Client: The target is the Lj965 prophage protein from Treponema.

Target sequence: MVYNINMSGNLSKEEIEYLLNLEKNCKSSQKYIFPSLGGKIEIELSSTDKKEDFLLDVWRSHIDLTRTKFQNRARNTIPILRLDINSAPHKNPDGVQLGGTHFHIYREGYGDKFAYPLPDEFADCKSPGEFLEKFMDYCHIIKKPIIEEDLFV

Starting minibinder: SRRERAIEELGRELRPVMARARRRSGRRLTEADLDRAVSLARESESDAENYFFQNGLAPALSEDDYRAFLERLRAIREA

Computed backbone of the complex, before any changes:
């Protein structure tokens, strides 16, 4: 019998479209603090029908307040979307090169290895908070977590 | 080649980092982690960085070790 994990790290095009388009909701009413240097938070989400679980990862590098990553993982493990800001440059499997700010979308057979220029929704973002807000919109997170800026950084 | 040498140097530099990270956090950085990071750096510098991020390895590094790791990734890109 196969519910098999079809290798939960190896989604078909149809599965990824399904997961990307699901409305997602933060499970907790707790308040989170936007990470300081080297920090990461993982925020639990579920689809509106409660049949799928997701995580929202928010990370800030040890050495640069502007070097951040925001990531949505399906089924708590599979990166389906990631926004990298001022991070390491990226080279796609087909040889296309991108700078340190780029956007990953899961592609069947390649996982999270393909990146693209930022979608137009991000064109006017200036701060990490603005990027995170748009990233959450792009993920279809309807009931958003409460994330506050750390005043001591 | 210069690029291949830079990749080999990443591997050599990561071994002591693994030992320090293990003591620092209790998270075991393994030879498999090293091999994956080096292999990913051959394809894309960001994939190697993202491997550390996704597997919770970046918090295990000191600031100095993280900076050294980033410098090695840059050397691979520039080679």

Consultant: Every structure and binding outcome here is a computed prediction, not a measurement.

Client: Would you keep the S44N/E45I variant or drop it?

Consultant: Drop it; predicted binding suffers. In the starting binder, loop residue Ser44 hydrogen-bonds to target His90 and the backbone of Lys91, while Glu45 in helix 3 rests against target Ala88. The variant has no reliable pose, and the effects of the two edits can't be separated.

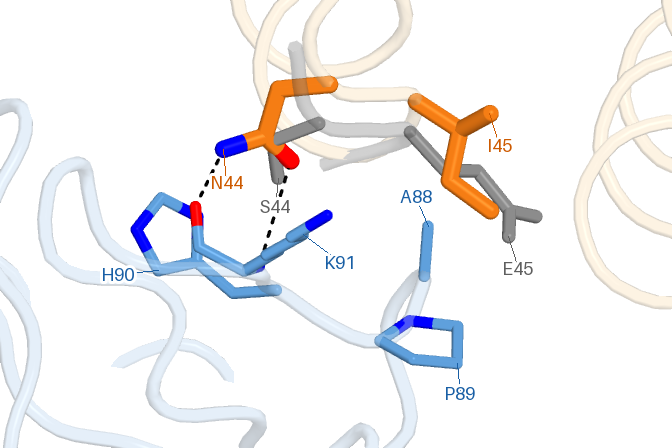
S44N/E45I near target Ala88, His90 and Lys91, with old side chains gray, new ones orange and target residues blue. These views use one predicted model apiece and draw its polar contacts as dashes; the discussion ignores those that don't recur across predictions.

Client: What does E45Y/P59T do to the strength of the complex?

Consultant: Weakens it greatly, by prediction. The binder's Glu45 lies against target Ala88, and its loop residue Pro59 only grazes target His62. Losing proline might loosen the loop, but with no dependable pose, these light contacts leave the loss unexplained.

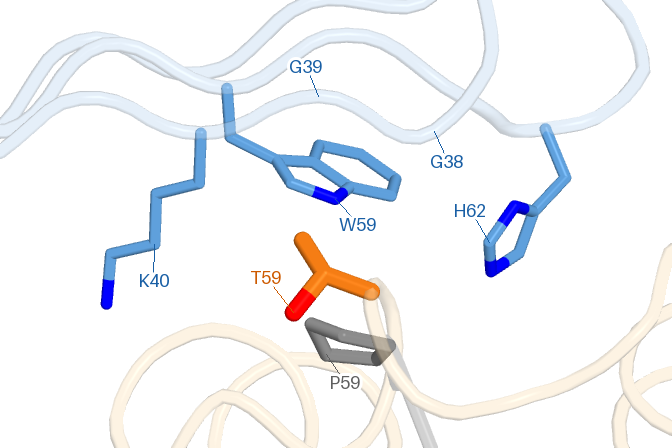
P59T beside target Lys40, Trp59 and His62.

Client: Predict the outcome of E49S/R67E on complex formation with the target.

Consultant: Complex formation is predicted to be strongly disfavoured. Binder Glu49, in helix 3, forms salt bridges with target Arg67 and Lys69, which a short, neutral serine cannot replace. The binder's own Arg67, in helix 4, merely brushes target Ile63. No convincing pose emerges, and both edits may contribute.

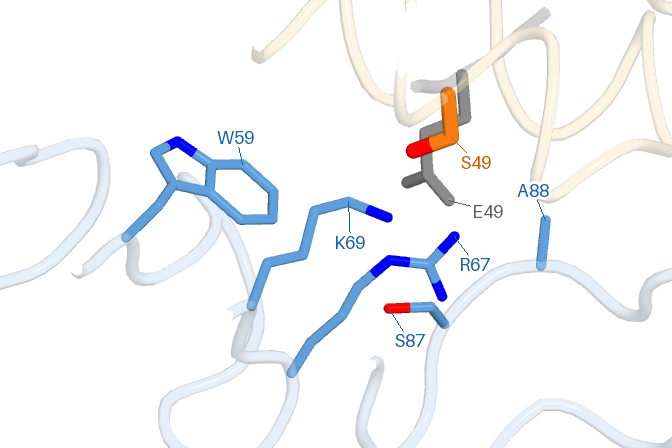
E49S overlaid on the parent's pose, near target Arg67 and Lys69.

Client: What's the verdict on S46L/Y66Q?

Consultant: Unfavourable, with much weaker predicted binding and no settled pose. Binder Ser46, in helix 3, nestles against target Ala88 and hydrogen-bonds to His90, where leucine probably lacks room. In helix 4, glutamine removes the Tyr66 ring that covers target Trp59, His62 and Ile63.

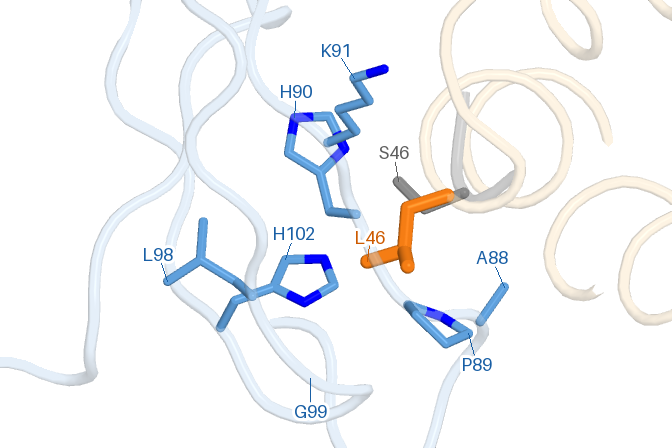
S46L overlaid on the parent's pose, near target Ala88, Pro89 and His90.

Client: Would you keep D47P/R77D or drop it?

Consultant: Drop it; modelled binding suffers badly, and the pose is uncertain. Binder Asp47 only skims target His90 and Lys113, but proline there could distort helix 3 beside Ser46. The other edit removes Arg77, a loop residue leaning on target Pro89.

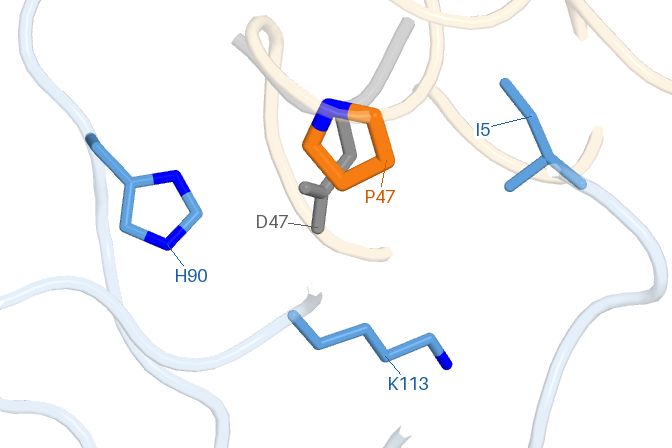
D47P near target His90 and Lys113.

Client: What does A58L/R77D do to the strength of the complex?

Consultant: Strengthens it in the prediction, so this design becomes the parent. In the binder's loop, Leu58 keeps the backbone hydrogen bond to target His62 and adds packing against Trp59. Binder Asp77 has no lasting contact, so covering that tryptophan with a hydrophobic side chain is the likelier benefit, though it isn't isolated.

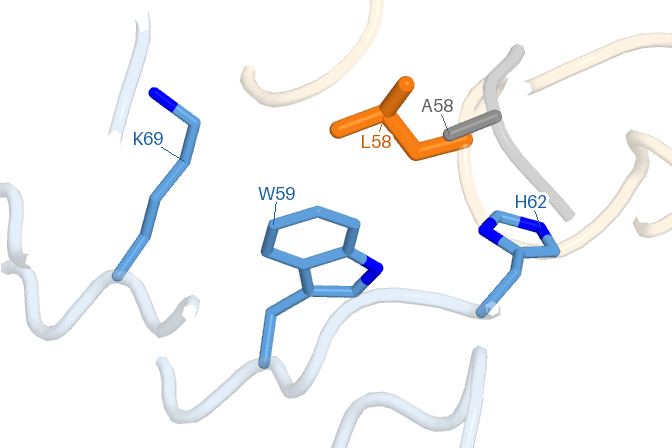
A58L beside target Trp59, His62 and Lys69.

Client: Predict the outcome of Q54L/P59H on complex formation.

Consultant: It is predicted to be heavily disfavoured, with no trustworthy pose. Binder Gln54, in helix 3, hydrogen-bonds to target Gln71 and Asp112, which leucine's side chain cannot do. Binder Pro59 sits against target Lys40 in this parent, so replacing it may also cost something.

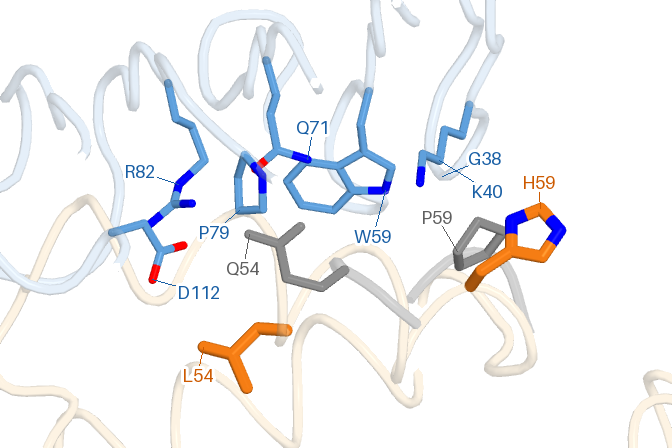
Q54L/P59H overlaid on the parent's pose, near target Lys40, Gln71 and Asp112.

Client: What's the verdict on S46K/Y66I?

Consultant: Unfavourable, with far weaker binding expected and no clear pose. Lysine is probably too long for the niche binder Ser46 occupies by target Pro89 and His90. Isoleucine stays hydrophobic but cannot supply binder Tyr66's hydrogen bond to target Arg67.

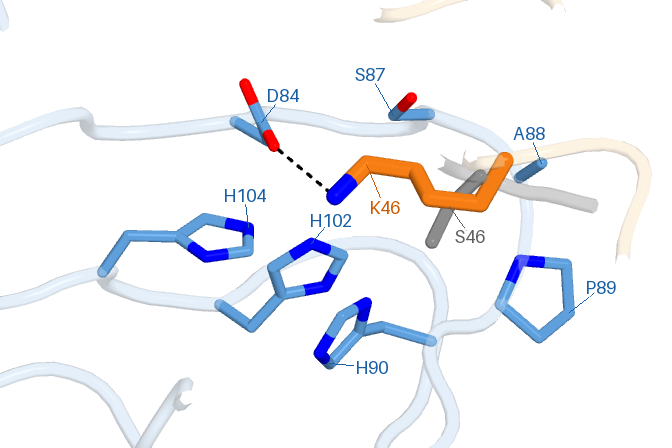
S46K among target Ala88, Pro89, His90 and His102.

Client: Would you keep the E45A/D47Q variant or drop it?

Consultant: Keep it; predicted binding improves, making this the parent. Binder Ala45 gives up only marginal contacts, while Gln47 settles against target His90 and Lys113, which aspartate hardly reached. Binder Leu58 also meets target Lys69, although Glu49 loses its salt bridge to that lysine. Glutamine's reach may help, as may alanine's preference for helices.

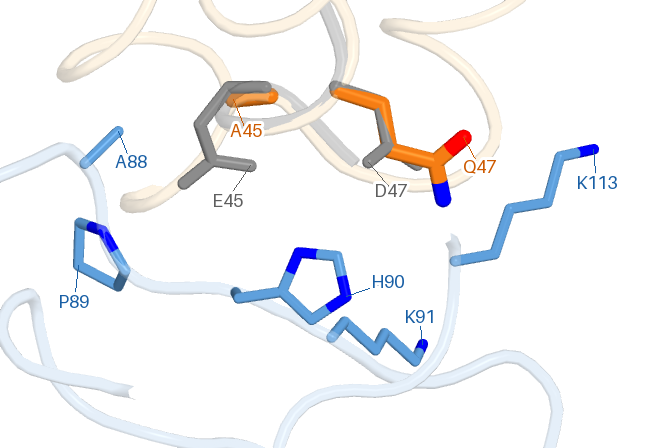
E45A/D47Q near target Ala88, His90 and Lys113.

Client: What does F53S/L58Y do to the strength of the complex?

Consultant: Weakens it sharply in the model, leaving no credible pose. Binder Phe53, in helix 3, fills a patch formed by target Lys40, Trp59, Lys69, Gln71 and Arg82. Serine would leave that largely empty, and tyrosine may fit against target Trp59 less well than binder Leu58 does.

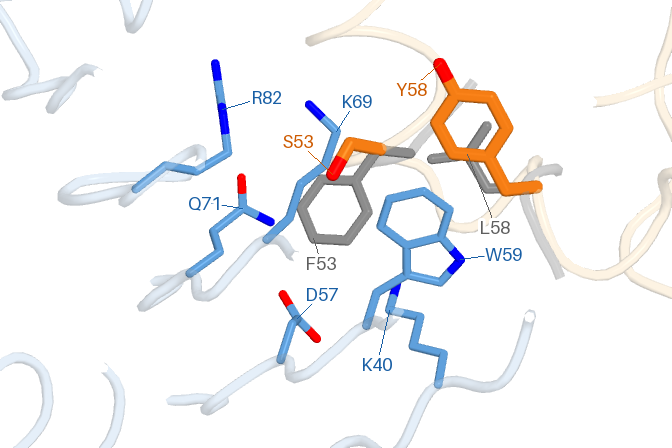
F53S/L58Y overlaid on the parent's pose, near target Trp59, Lys69 and Arg82.

Client: Predict the outcome of S44L/Q54S on complex formation.

Consultant: It is predicted to be strongly disfavoured. Leucine lacks the hydroxyl that binder Ser44 offers to the backbone of target Lys91, and serine probably cannot match binder Gln54's reach to target Gln71 and Asp112. Without a reliable pose, both explanations remain tentative.

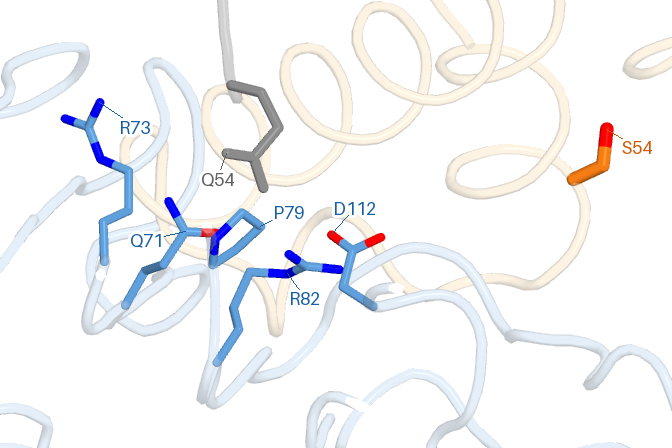
Q54S overlaid on the parent's pose, near target Gln71, Pro79 and Asp112.

Client: What's the verdict on S44N/L58W?

Consultant: Unfavourable, with much weaker computed binding. Binder Asn44 preserves the contacts with target Lys91, while Trp58 still touches target Trp59 but loses Lys69. Elsewhere, binder Glu43 loses its salt bridge to target Lys113, though other polar contacts form. Tryptophan may be too bulky, but these mixed changes don't fully explain the drop.

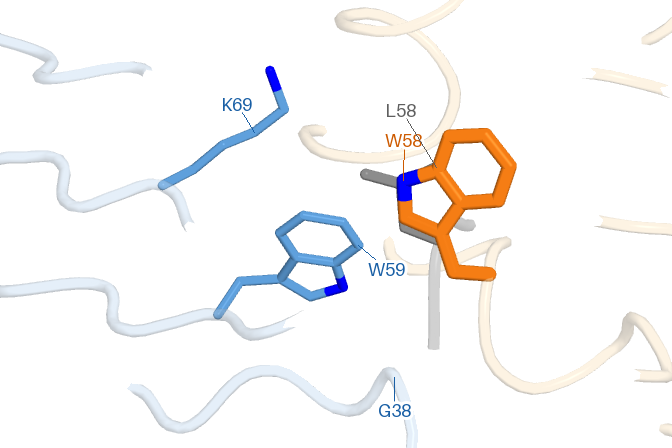
L58W beside target Trp59 and Lys69.

Client: Would you keep N50W/P59M or drop it?

Consultant: Drop it; predicted binding suffers severely, with no firm pose. Binder Asn50, in helix 3, hydrogen-bonds to target Lys69 and lies against Arg82, a polar spot that tryptophan probably overcrowds. Methionine also replaces the binder proline resting on target Lys40.

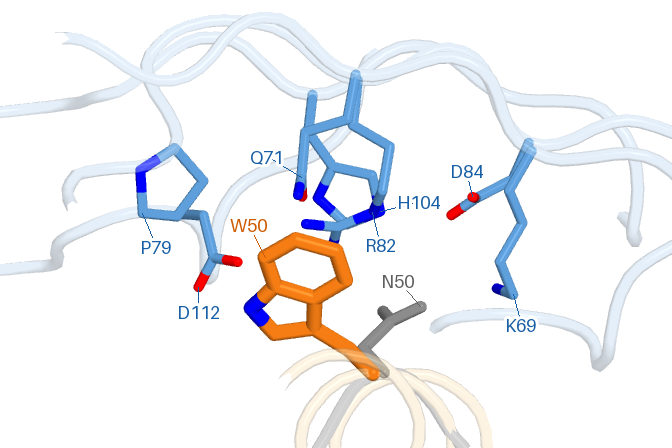
N50W overlaid on the parent's pose, near target Lys69, Arg82 and Asp112.

Client: What does Q47N/Y66E do to the strength of the complex?

Consultant: Strengthens it, by prediction, and this design becomes the parent. Binder Glu66 retains tyrosine's packing partners, forms a salt bridge with target Arg67, and hydrogen-bonds to target Ser61 and the His62 backbone. Binder Asn47 draws back from target His90 and Lys113. The well-placed carboxylate plausibly drives the gain, though the edits come together.

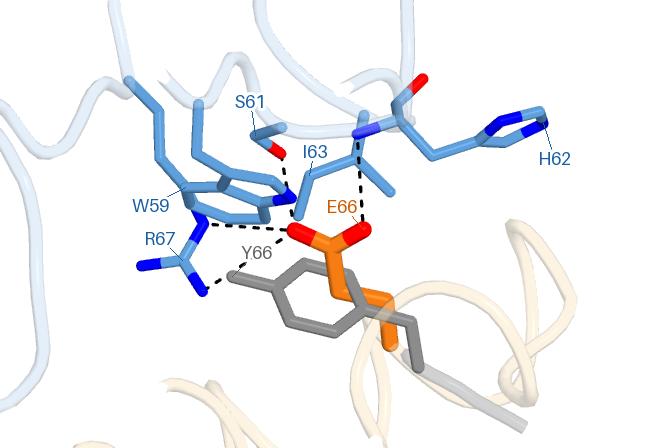
Y66E beside target Ser61, His62 and Arg67.

Client: Predict the outcome of F53W/Q54T on complex formation.

Consultant: It is predicted to be greatly disfavoured. Binder Trp53 adds contacts with target Asp57 and Phe70, and Thr54 still hydrogen-bonds to target Gln71. However, the pose shifts, and binder Ser46 and Glu49 lose their packing against target Ala88. The larger ring may gain local contact at the expense of the whole helix's fit.

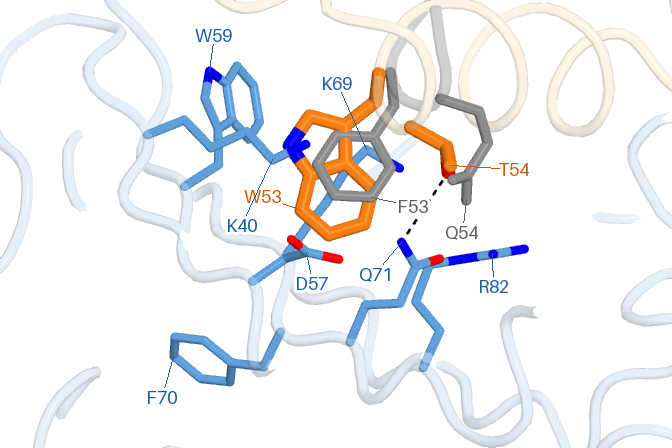
F53W/Q54T among target Asp57, Trp59, Phe70 and Gln71.

Client: What's the verdict on E49R/F53R?

Consultant: Unfavourable, with far weaker predicted binding and no dependable pose. The binder gives up Glu49's salt bridges and Phe53's aromatic packing. It also brings positive charges toward target Lys40, Arg67, Lys69 and Arg82, which probably repel them.

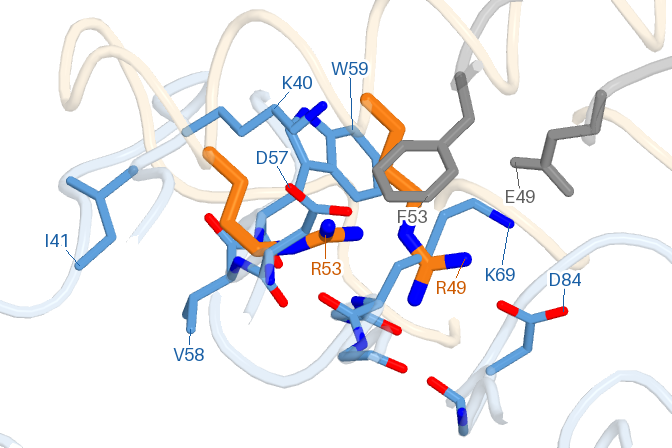
E49R/F53R overlaid on the parent's pose, near target Lys40, Trp59 and Lys69.

Client: Would you keep the E66D/R74L variant or drop it?

Consultant: Drop it; modelled binding suffers greatly. Binder Asp66 still bonds to target Ser61 and Arg67, but loses glutamate's packing and its hydrogen bond to the target His62 backbone, suggesting that length matters alongside charge. In helix 4, Leu74 still meets target Pro89 but loses arginine's hydrogen bond to the target Asn86 backbone.

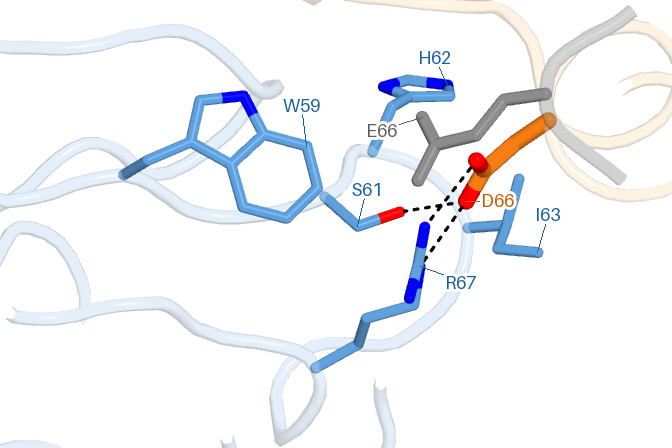
E66D beside target Ser61, His62 and Arg67.

Client: What does S44V/L58A do to the strength of the complex?

Consultant: Weakens it drastically in the prediction, with the pose unresolved. Valine's side chain cannot reproduce binder Ser44's hydrogen bonds to target His90 and Lys91. Returning binder Leu58 to alanine probably also uncovers part of target Trp59.

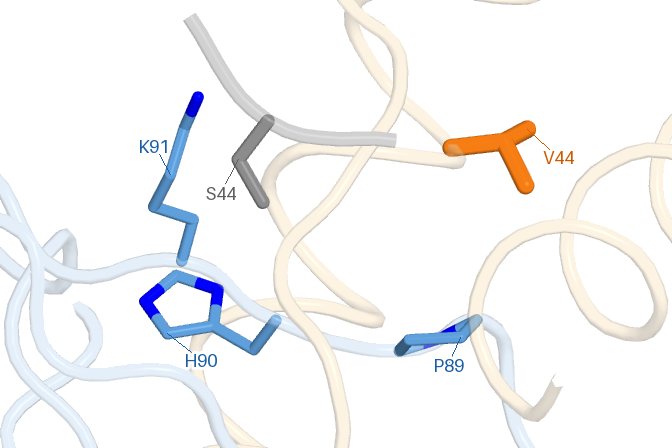
S44V overlaid on the parent's pose, near target Pro89, His90 and Lys91.

Client: Predict the outcome of R67E/L73I on complex formation.

Consultant: It is predicted to be disfavoured. Both helix 4 positions keep their partners: binder Glu67 meets target Ile63, and binder Ile73 meets target Ala88. Elsewhere, binder Asn50 trades hydrogen bonds with target Arg82 and Asp112 for one with Lys69, and binder Glu49 loses packing against target Ala88. The cost may be indirect, since the local contacts don't explain it.

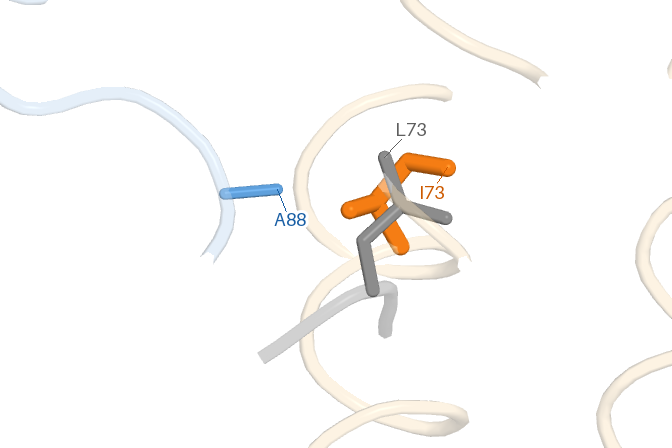
L73I beside target Ala88.

Client: Which design comes out best, and what does this target want from a binder?

Consultant: The best carries E45A/D47N/A58L/Y66E/R77D and is predicted to bind far better than the start.

Its sequence: SRRERAIEELGRELRPVMARARRRSGRRLTEADLDRAVSLARESASNAENYFFQNGLLPALSEDDERAFLERLRAIDEA

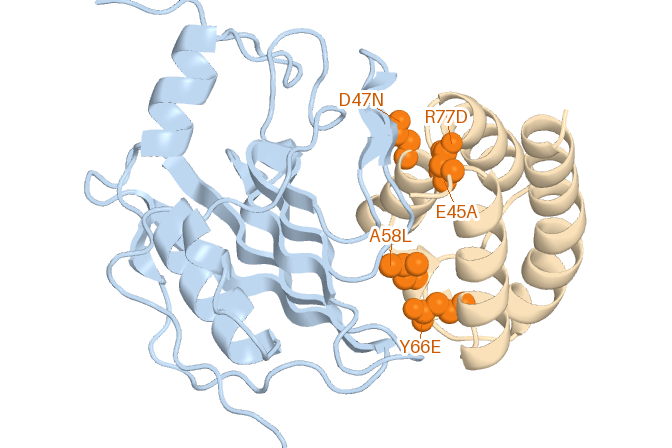
The whole final complex, with the target pale blue, the binder pale orange and side chains that differ from the start as orange spheres.

Consultant: Because the edits come in pairs, individual preferences are inferences. The predictions favour an interface built on binder helix 3: Phe53 in the patch around target Trp59, acidic Glu49 facing target Arg67 and Lys69, and the amides Asn50 and Gln54 bonding among target Gln71, Arg82 and Asp112. Small, polar Ser44 and Ser46 on the binder suit the target segment around His90.

Around that core, they favour a medium hydrophobic side chain, leucine, at binder position 58, glutamate at 66 for both reach and charge, and arginine at 74 to reach the target backbone. Binder positions 45, 47 and 77 accept some substitutions. The predictions argue against proline in helix 3, bulk at 44, 46 or 50, aromatics at 58, positive charge at 49 or 53, and replacing Phe53 or Pro59.